Side-chain changes in a nanobody against molybdopterin-guanine dinucleotide biosynthesis protein A

The target is molybdopterin-guanine dinucleotide biosynthesis protein A from Chloroflexales, or possibly one domain of it, and the binder is a 113-residue nanobody. All structures and binding outcomes here come from computation rather than measurement.

Target sequence: MFARVQSVEPSDGQRVRVVFTTGEEREIDLSPYIATGPIFALVRTDPAFFRTVFVDGGTVAWPNGADIDPDVLYHGRTPPWAEATLYTEESRSR

Starting nanobody: EVQLVESGGGVVQPGGSLRLSCVASRIDIRLLNIAWYRQTPGNQRDWLATILTDGSAAYADSVKGRFTVSRDNAKNTVYLQMNSLRPEDTALYYCRDLNNNYWGQGTLVTVSS

In silico complex, binder last:
């Protein structure tokens, strides 16, 4: 029911390869999830720091305490700042 | 049993330097991304620097230019060279294995006149 991250490896750019505890493996572009917020500043601006990504308590995390909710990644949810135009996406999936 | 042991802490005057060591046992340091943190009483551990398996490194703004992380594979050791030390650098310093999420026991650095 709740997805957690079993492993994470950086790939090209701001993408990662994630294996979820469900066994599912995906390559995910993290750029939408790290685009704002002071805690993510170094994650989005320093490629070496981005590559320090690791699993912390089932989350995708960085050494400075930044993390991304695995349920957000598993479900592919739109970041809150982009949701103004995406209400119709939920209506379409019905 | 995998262990990380920090050493090299001590008392130093402002403007001084120290080199901390993080020695790994029962695991090859070449396989690990190693991070340095520090902690003052009542506060969370603050990230300082990370060295990746390919030798590249990242630094917190608070220590950039003063601290340098490096690795000696022959000694299975990661170093943190700390220069131009200030009283606010006084803390317990830890290394962390990011791949296995394991912490060392810490080494105390005191910067005071």
């Amino acid at each position: 029911m709740f997805a957690r991250v079993q492993s994470v490896e950086p790939s090209d750019g701001q993408r990662v390869r994630v294996v979820f505890t469900t066994g599912e493996e995906r390559e995910i572009d993290l750029s939408p999830y790290i685009a704002t917020g002071p805690i993510f500043a170094l994650v989005r601006t320093d490629p070496a720091f981005f590559r320090t990504v690791f699993v912390d308590g089932g989350t995708v995390a960085w050494p400075n305490g930044a993390d991304i909710d695995p349920d957000v990644l598993y479900h592919g949810r739109t970041p809150p700042w982009a949701e103004a135009t995406l209400y119709t996406e939920e209506s379409r999936s019905r | 049993e995998v262990q990380l042991v920090e050493s090299g802490g001590g008392v130093v005057q402002p403007g001084g330097s120290l080199r901390l060591s993080c020695v790994a046992s029962r695991i090859d340091i070449r396989l690990l991304n190693i991070a340095w943190y520090r902690q003052t009483p009542g506060n969370q551990r603050d990230w300082l620097a990370t060295i990746l398996t390919d030798g590249s490194a990242a630094y917190a703004d608070s220590v950039k230019g003063r601290f340098t992380v490096s690795r000696d594979n022959a000694k299975n050791t990661v170093y943190l060279q700390m220069n131009s030390l200030r009283p606010e650098d006084t803390a317990l310093y830890y290394c962390r294995d990011l791949n296995n999420n394991y912490w060392g026991q810490g080494t105390l650095v005191t910067v005071s006149s």

Residues are numbered sequentially along each chain, not by an antibody scheme. The site includes the target's helical residues Leu42, Ala48, Phe49, Arg51 and Thr52, strand residues Phe54, Val55 and Asp56, and loop residues Asp46, Pro63 and Asn64.

The nanobody meets this surface with CDR2, CDR3 and its framework. Framework Tyr37 rests on the target's Pro63 and hydrogen-bonds to its backbone, while Trp47 lies against the target's Leu42, Phe49, Pro63 and Asn64. Each design is built on and compared with the reference, the best design so far, which is initially the starting nanobody.

Design 1. A58F in CDR2 replaces an alanine that sits against the target's Ala48 and Phe49, and L98Y in CDR3 replaces a leucine lying on the target's Phe54 and Pro63. Together they are predicted to weaken binding greatly. No reliable pose emerges. The rings may be too large for these spots, though either substitution could be responsible.

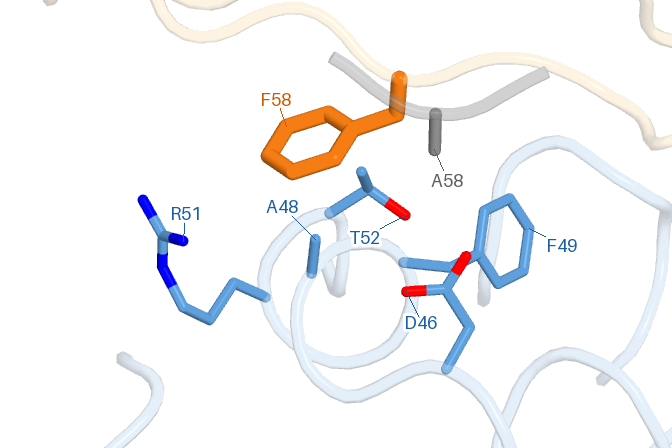
A58F near the target's Asp46, Ala48, Phe49, Arg51 and Thr52, with the old side chain gray, the new one orange and target residues blue. Dashes in these pictures mark polar contacts in a single prediction; the text counts only contacts that most of the models share.

Design 2. N101R changes the CDR3 asparagine that hydrogen-bonds to the target's Asp56. The substitution is predicted to be severely damaging, and the complex cannot be modelled with confidence. Arginine might seem a natural partner for aspartate, but the binder's Arg96 already pairs with Asp56, and a second long, positive side chain may crowd or repel it.

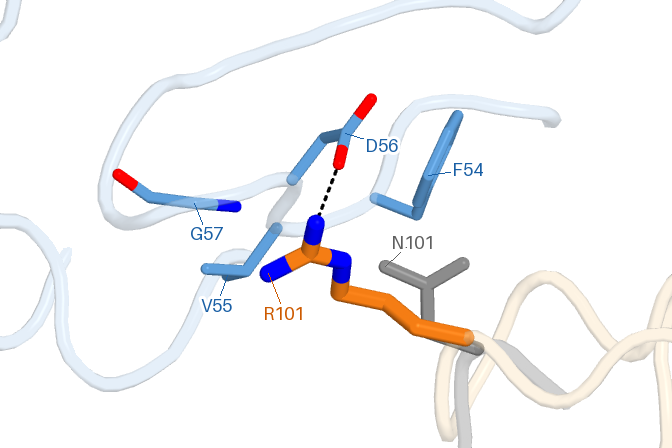
N101R beside the target's Phe54, Val55, Asp56 and Gly57.

Design 3. N101R now comes with R96M, also in CDR3. In the reference, Arg96 lies on the target's Phe54 and forms a salt bridge with Asp56, the hydrogen-bond partner of Asn101. The pair is predicted to weaken binding, though less than N101R alone. Met96 only grazes Phe54, and Arg101 brushes Phe54, Val55 and Asp56. Removing Arg96 may ease a conflict between arginines, but the new one does not take over the salt bridge.

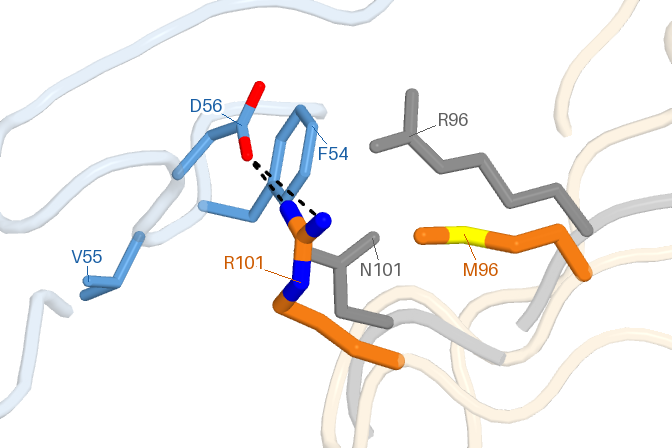
R96M and N101R with the target's Phe54, Val55 and Asp56.

Design 4. L52Y alters the CDR2 leucine resting on the target's Arg51 and Thr52, while L98F alters the leucine on Phe54 and Pro63. Predicted binding weakens sharply, with no trustworthy pose. Rigid rings may fit poorly where branched aliphatic side chains sat, but the two effects cannot be separated.

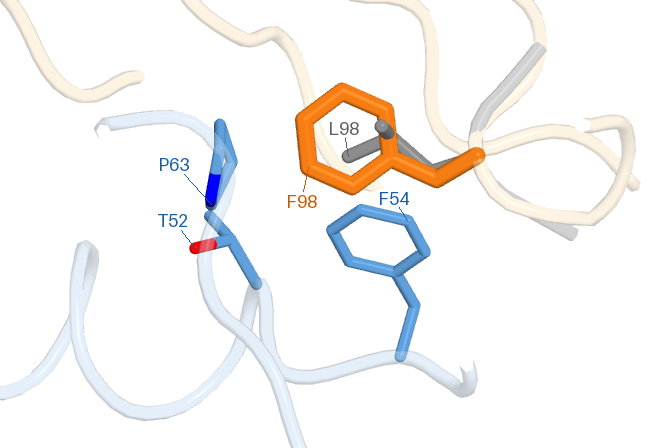
L98F, with the variant laid onto the earlier design's pose, near the target's Thr52, Phe54 and Pro63.

Design 5. T50M lengthens a CDR2 residue that touches the target's Thr52. This is predicted to be highly damaging. The binder's placement becomes uncertain, so there are no contacts to explain the result; perhaps a space that suits compact threonine cannot hold methionine.

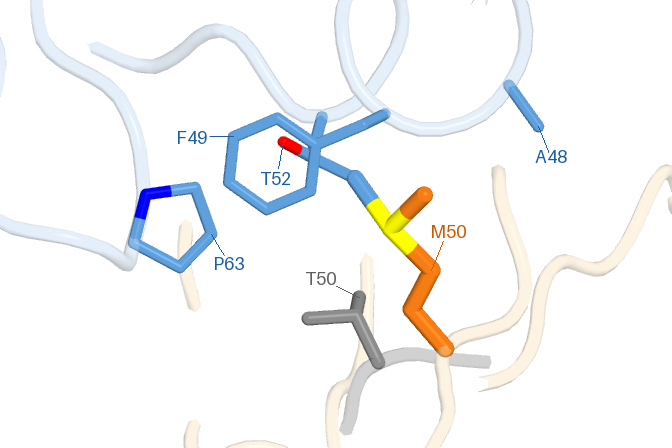
T50M among the target's Ala48, Phe49, Thr52 and Pro63.

Design 6. L52E puts an acid in place of the leucine against the target's Arg51 and Thr52. On its own, it is predicted to weaken binding substantially. No dependable pose remains, despite the positive charge nearby. The binder's Asp54 already pairs with Arg51, so glutamate probably sacrifices nonpolar contact for a redundant charge that is costly to shield from water.

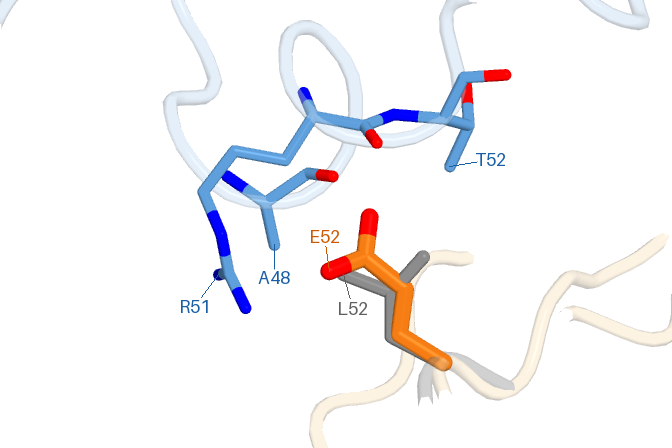
L52E, with the variant laid onto the earlier design's pose, beside the target's Ala48, Arg51 and Thr52.

Design 7. A57S changes a CDR2 alanine that just reaches the target's Ala48, and L98P replaces the leucine on Phe54 and Pro63. The combination is predicted to be very damaging. Ser57 makes the same faint contact, while Pro98 keeps Phe54 but loses Pro63. In the framework, Tyr37 loses both its hydrogen bond and its packing with Pro63, and Trp47 comes away from the target's Leu42. Proline, which is short and restricts the backbone, is the likelier cause, although it is not tested alone.

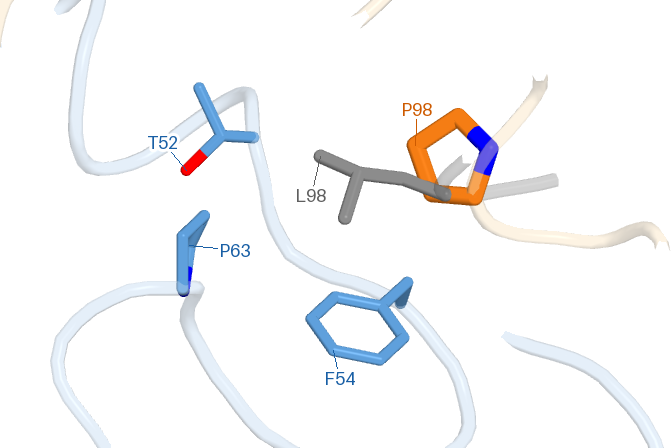
L98P with the target's Thr52, Phe54 and Pro63.

Design 8. A57L and A58M enlarge neighboring CDR2 alanines, the first skimming the target's Ala48 and the second nestled against Ala48 and Phe49. Binding is predicted to be much weaker, and the model settles on no convincing pose. As in design 1, bulk at position 58 may be the problem, but a second substitution again clouds the reading.

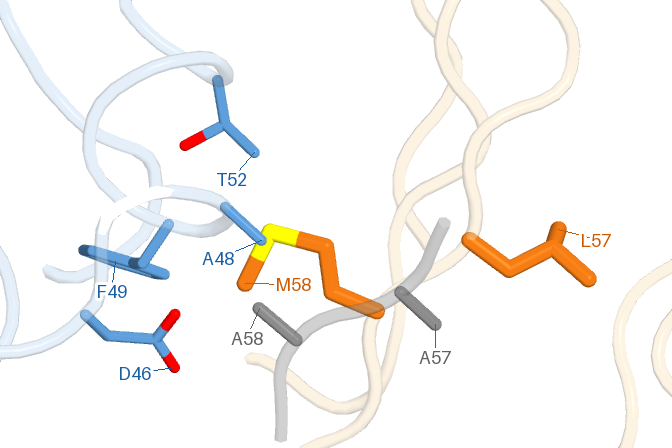
A57L and A58M near the target's Asp46, Ala48, Phe49 and Thr52.

Design 9. D28A changes a CDR1 residue with no lasting target contact, and N101G removes the side chain that hydrogen-bonds to the target's Asp56. The two are predicted to weaken binding markedly. Neither new residue holds a contact with the target. The missing hydrogen bond or a looser CDR3 could contribute, as could an indirect effect of D28A.

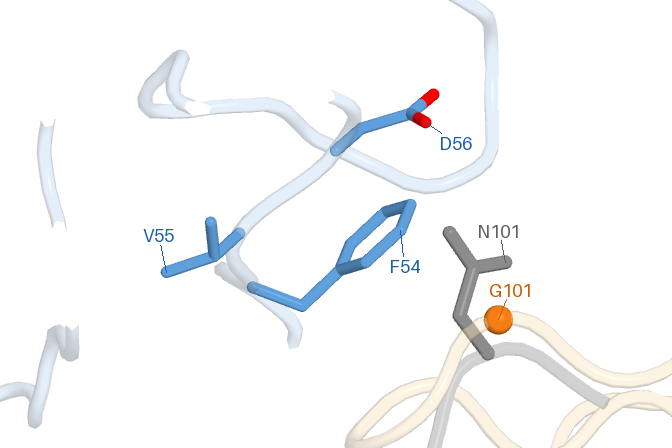
N101G beside the target's Phe54, Val55 and Asp56.

Design 10. A58H is the sole substitution, at the alanine facing the target's Ala48 and Phe49. It is predicted to be strongly damaging and leaves no credible pose. Histidine, phenylalanine and methionine differ in chemistry but all are much larger than alanine, so lack of room is the simplest inference for this position.

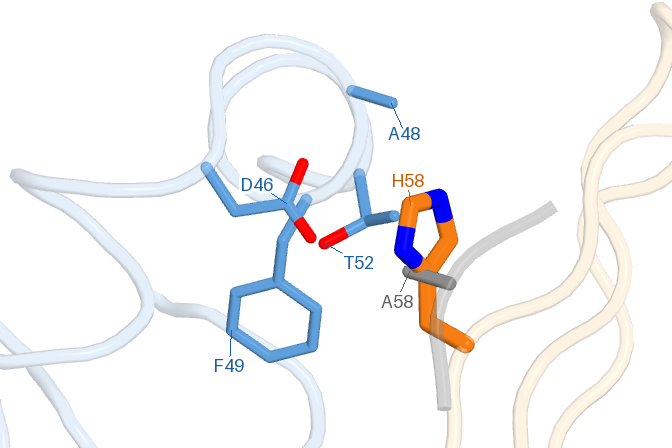
A58H near the target's Asp46, Ala48, Phe49 and Thr52.

Design 11. Y59F removes the hydroxyl from a CDR2 tyrosine that lightly touches the target's Leu42, and L98M replaces the leucine on Phe54 and Pro63. This pair is predicted to strengthen binding and becomes the reference. Phe59 still grazes Leu42, and Met98 keeps both of leucine's partners, while the binder's Asn101 loses its hydrogen bond to Asp56. Flexible methionine may mold to this patch better than leucine, a ring or proline. The contacts do not explain the gain, however, and neither substitution can be credited alone.

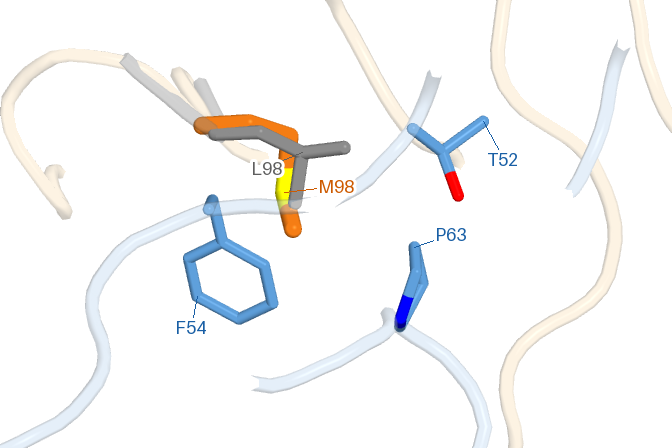
L98M with the target's Thr52, Phe54 and Pro63.

Design 12. S56I replaces a CDR2 serine that hydrogen-bonds to the target's Arg51. The change is predicted to be advantageous, so it is carried forward along with Y59F and L98M. Ile56 gives up the hydrogen bond and settles against the target's Ala48. A hydrogen bond that competes with water often contributes little, and covering nonpolar surface is probably worth more here, especially as the binder's Asp54 still engages Arg51.

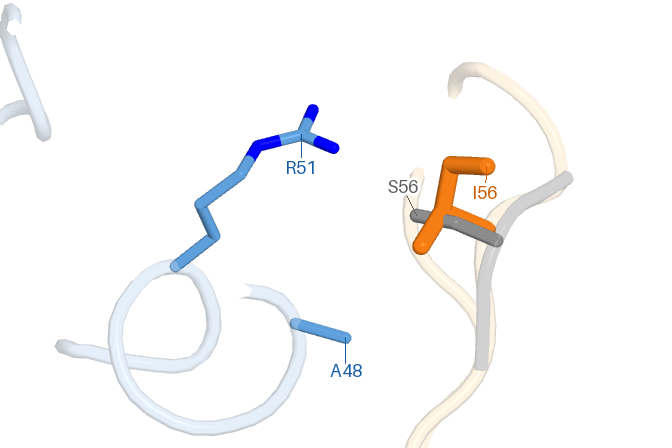
S56I beside the target's Ala48 and Arg51.

Design 13. I56S restores serine in place of the isoleucine on the target's Ala48. N101D acidifies the asparagine, which in the present reference hydrogen-bonds to the backbone of the target's Val55. These substitutions are predicted to weaken binding. Ser56 regains its bond to Arg51, while Asp101 has no stable contact. Undoing S56I may account for the decline by itself, but aspartate also lacks asparagine's donor group and could be repelled by the target's Asp56.

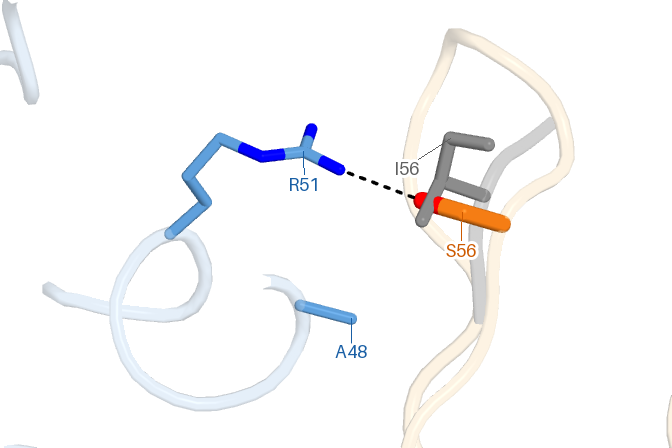
I56S beside the target's Ala48 and Arg51.

Design 14. D54Y replaces the CDR2 aspartate that forms a salt bridge with the target's Arg51. A large weakening of binding is predicted, with no well-defined pose. Tyrosine removes the complementary charge and adds bulk, and either could matter.

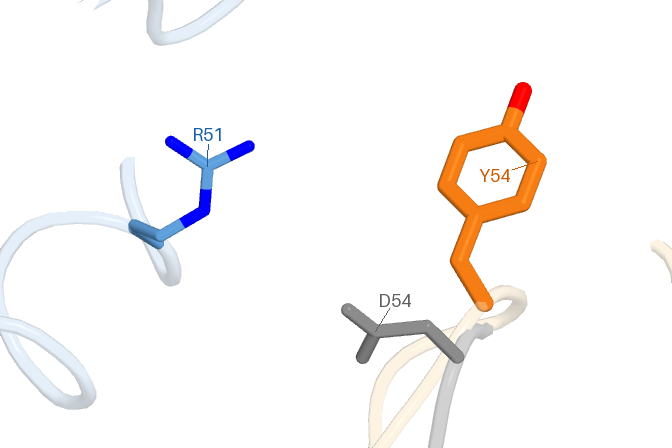
D54Y next to the target's Arg51.

Design 15. R96W and M98W both fall in CDR3. In this reference, Arg96 lies on the target's Phe54 without its earlier salt bridge, and Met98 covers Phe54 and Pro63. The double substitution is predicted to be severely damaging, and the pose is unresolved. Two tryptophans so close together probably overfill the space, even with an aromatic partner on the target.

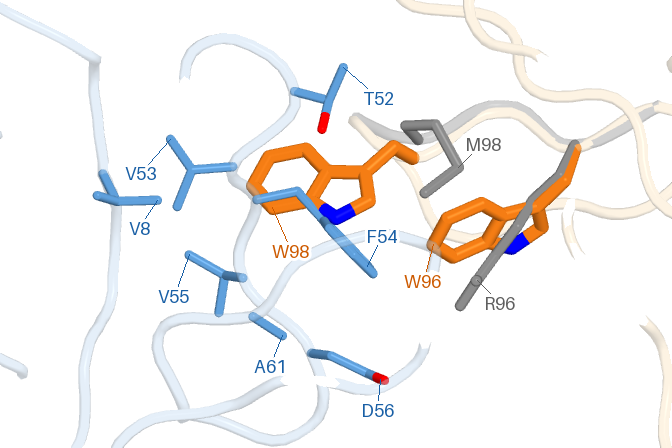
R96W and M98W, with the variant laid onto the earlier design's pose, near the target's Val8, Thr52, Val53, Phe54, Val55, Asp56 and Ala61.

Design 16. L52F replaces the leucine on the target's Arg51 and Thr52, and I56H replaces the isoleucine on Ala48. Together they are predicted to weaken binding greatly. The nanobody shifts, with Phe52 against Ala48, Phe49 and Thr52, and His56 touching and hydrogen-bonding to the target's Asp46. The binder's Ala58 gains Leu42 but loses Ala48, its Thr50 leaves Thr52, and its Asp54 loses the salt bridge to Arg51. The new contacts apparently fail to make up for those displaced, though which ring drives the shift is unknown.

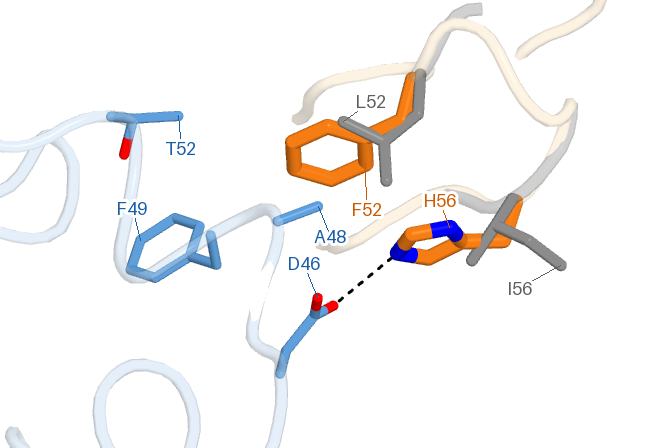
L52F and I56H, with the old binder laid onto the new pose, near the target's Asp46, Ala48, Phe49 and Thr52.

The best design overall is design 12, carrying S56I, Y59F and L98M. It is predicted to bind far more strongly than the starting nanobody, and its interface is modelled with confidence.

Final nanobody: EVQLVESGGGVVQPGGSLRLSCVASRIDIRLLNIAWYRQTPGNQRDWLATILTDGIAAFADSVKGRFTVSRDNAKNTVYLQMNSLRPEDTALYYCRDMNNNYWGQGTLVTVSS

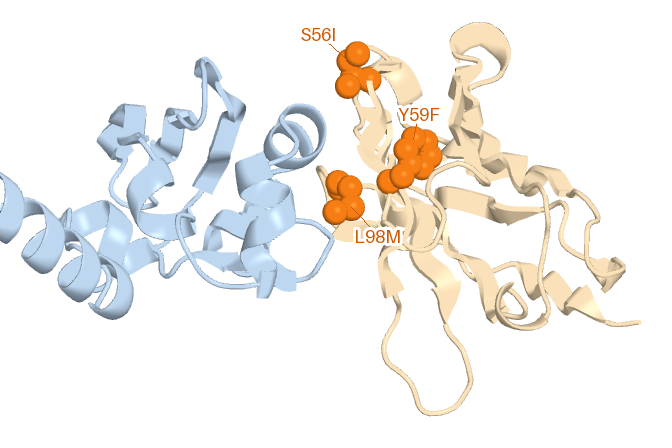
The final complex, with the target pale blue, the binder pale orange and the side chains that differ from the start as orange spheres.

Against the target's helical face, the predictions favor a close fit from CDR2: compact Thr50 on Thr52, aliphatic Leu52 on Arg51 and Thr52, acidic Asp54 paired with Arg51, and small Ala58 against Ala48 and Phe49. At binder position 56, they prefer isoleucine on Ala48 to serine bonded to Arg51.

In CDR3, they favor flexible, nonpolar Met98 over the target's Phe54 and Pro63, judged only together with the binder's Phe59. Arg96 stays on Phe54, and neutral, polar Asn101 bonds to the backbone of Val55. Framework Tyr37 and Trp47 complete the interface around the target's Pro63, though neither is varied.

The predictions argue against extra bulk at binder positions 50 and 58, tyrosine at 54, and added charges such as Glu52 or Arg101 placed near an opposite charge that already has a partner. Rings at 52, 56, 96 and 98 and proline at 98 also look unfavorable, with the caution that each appears only alongside another substitution.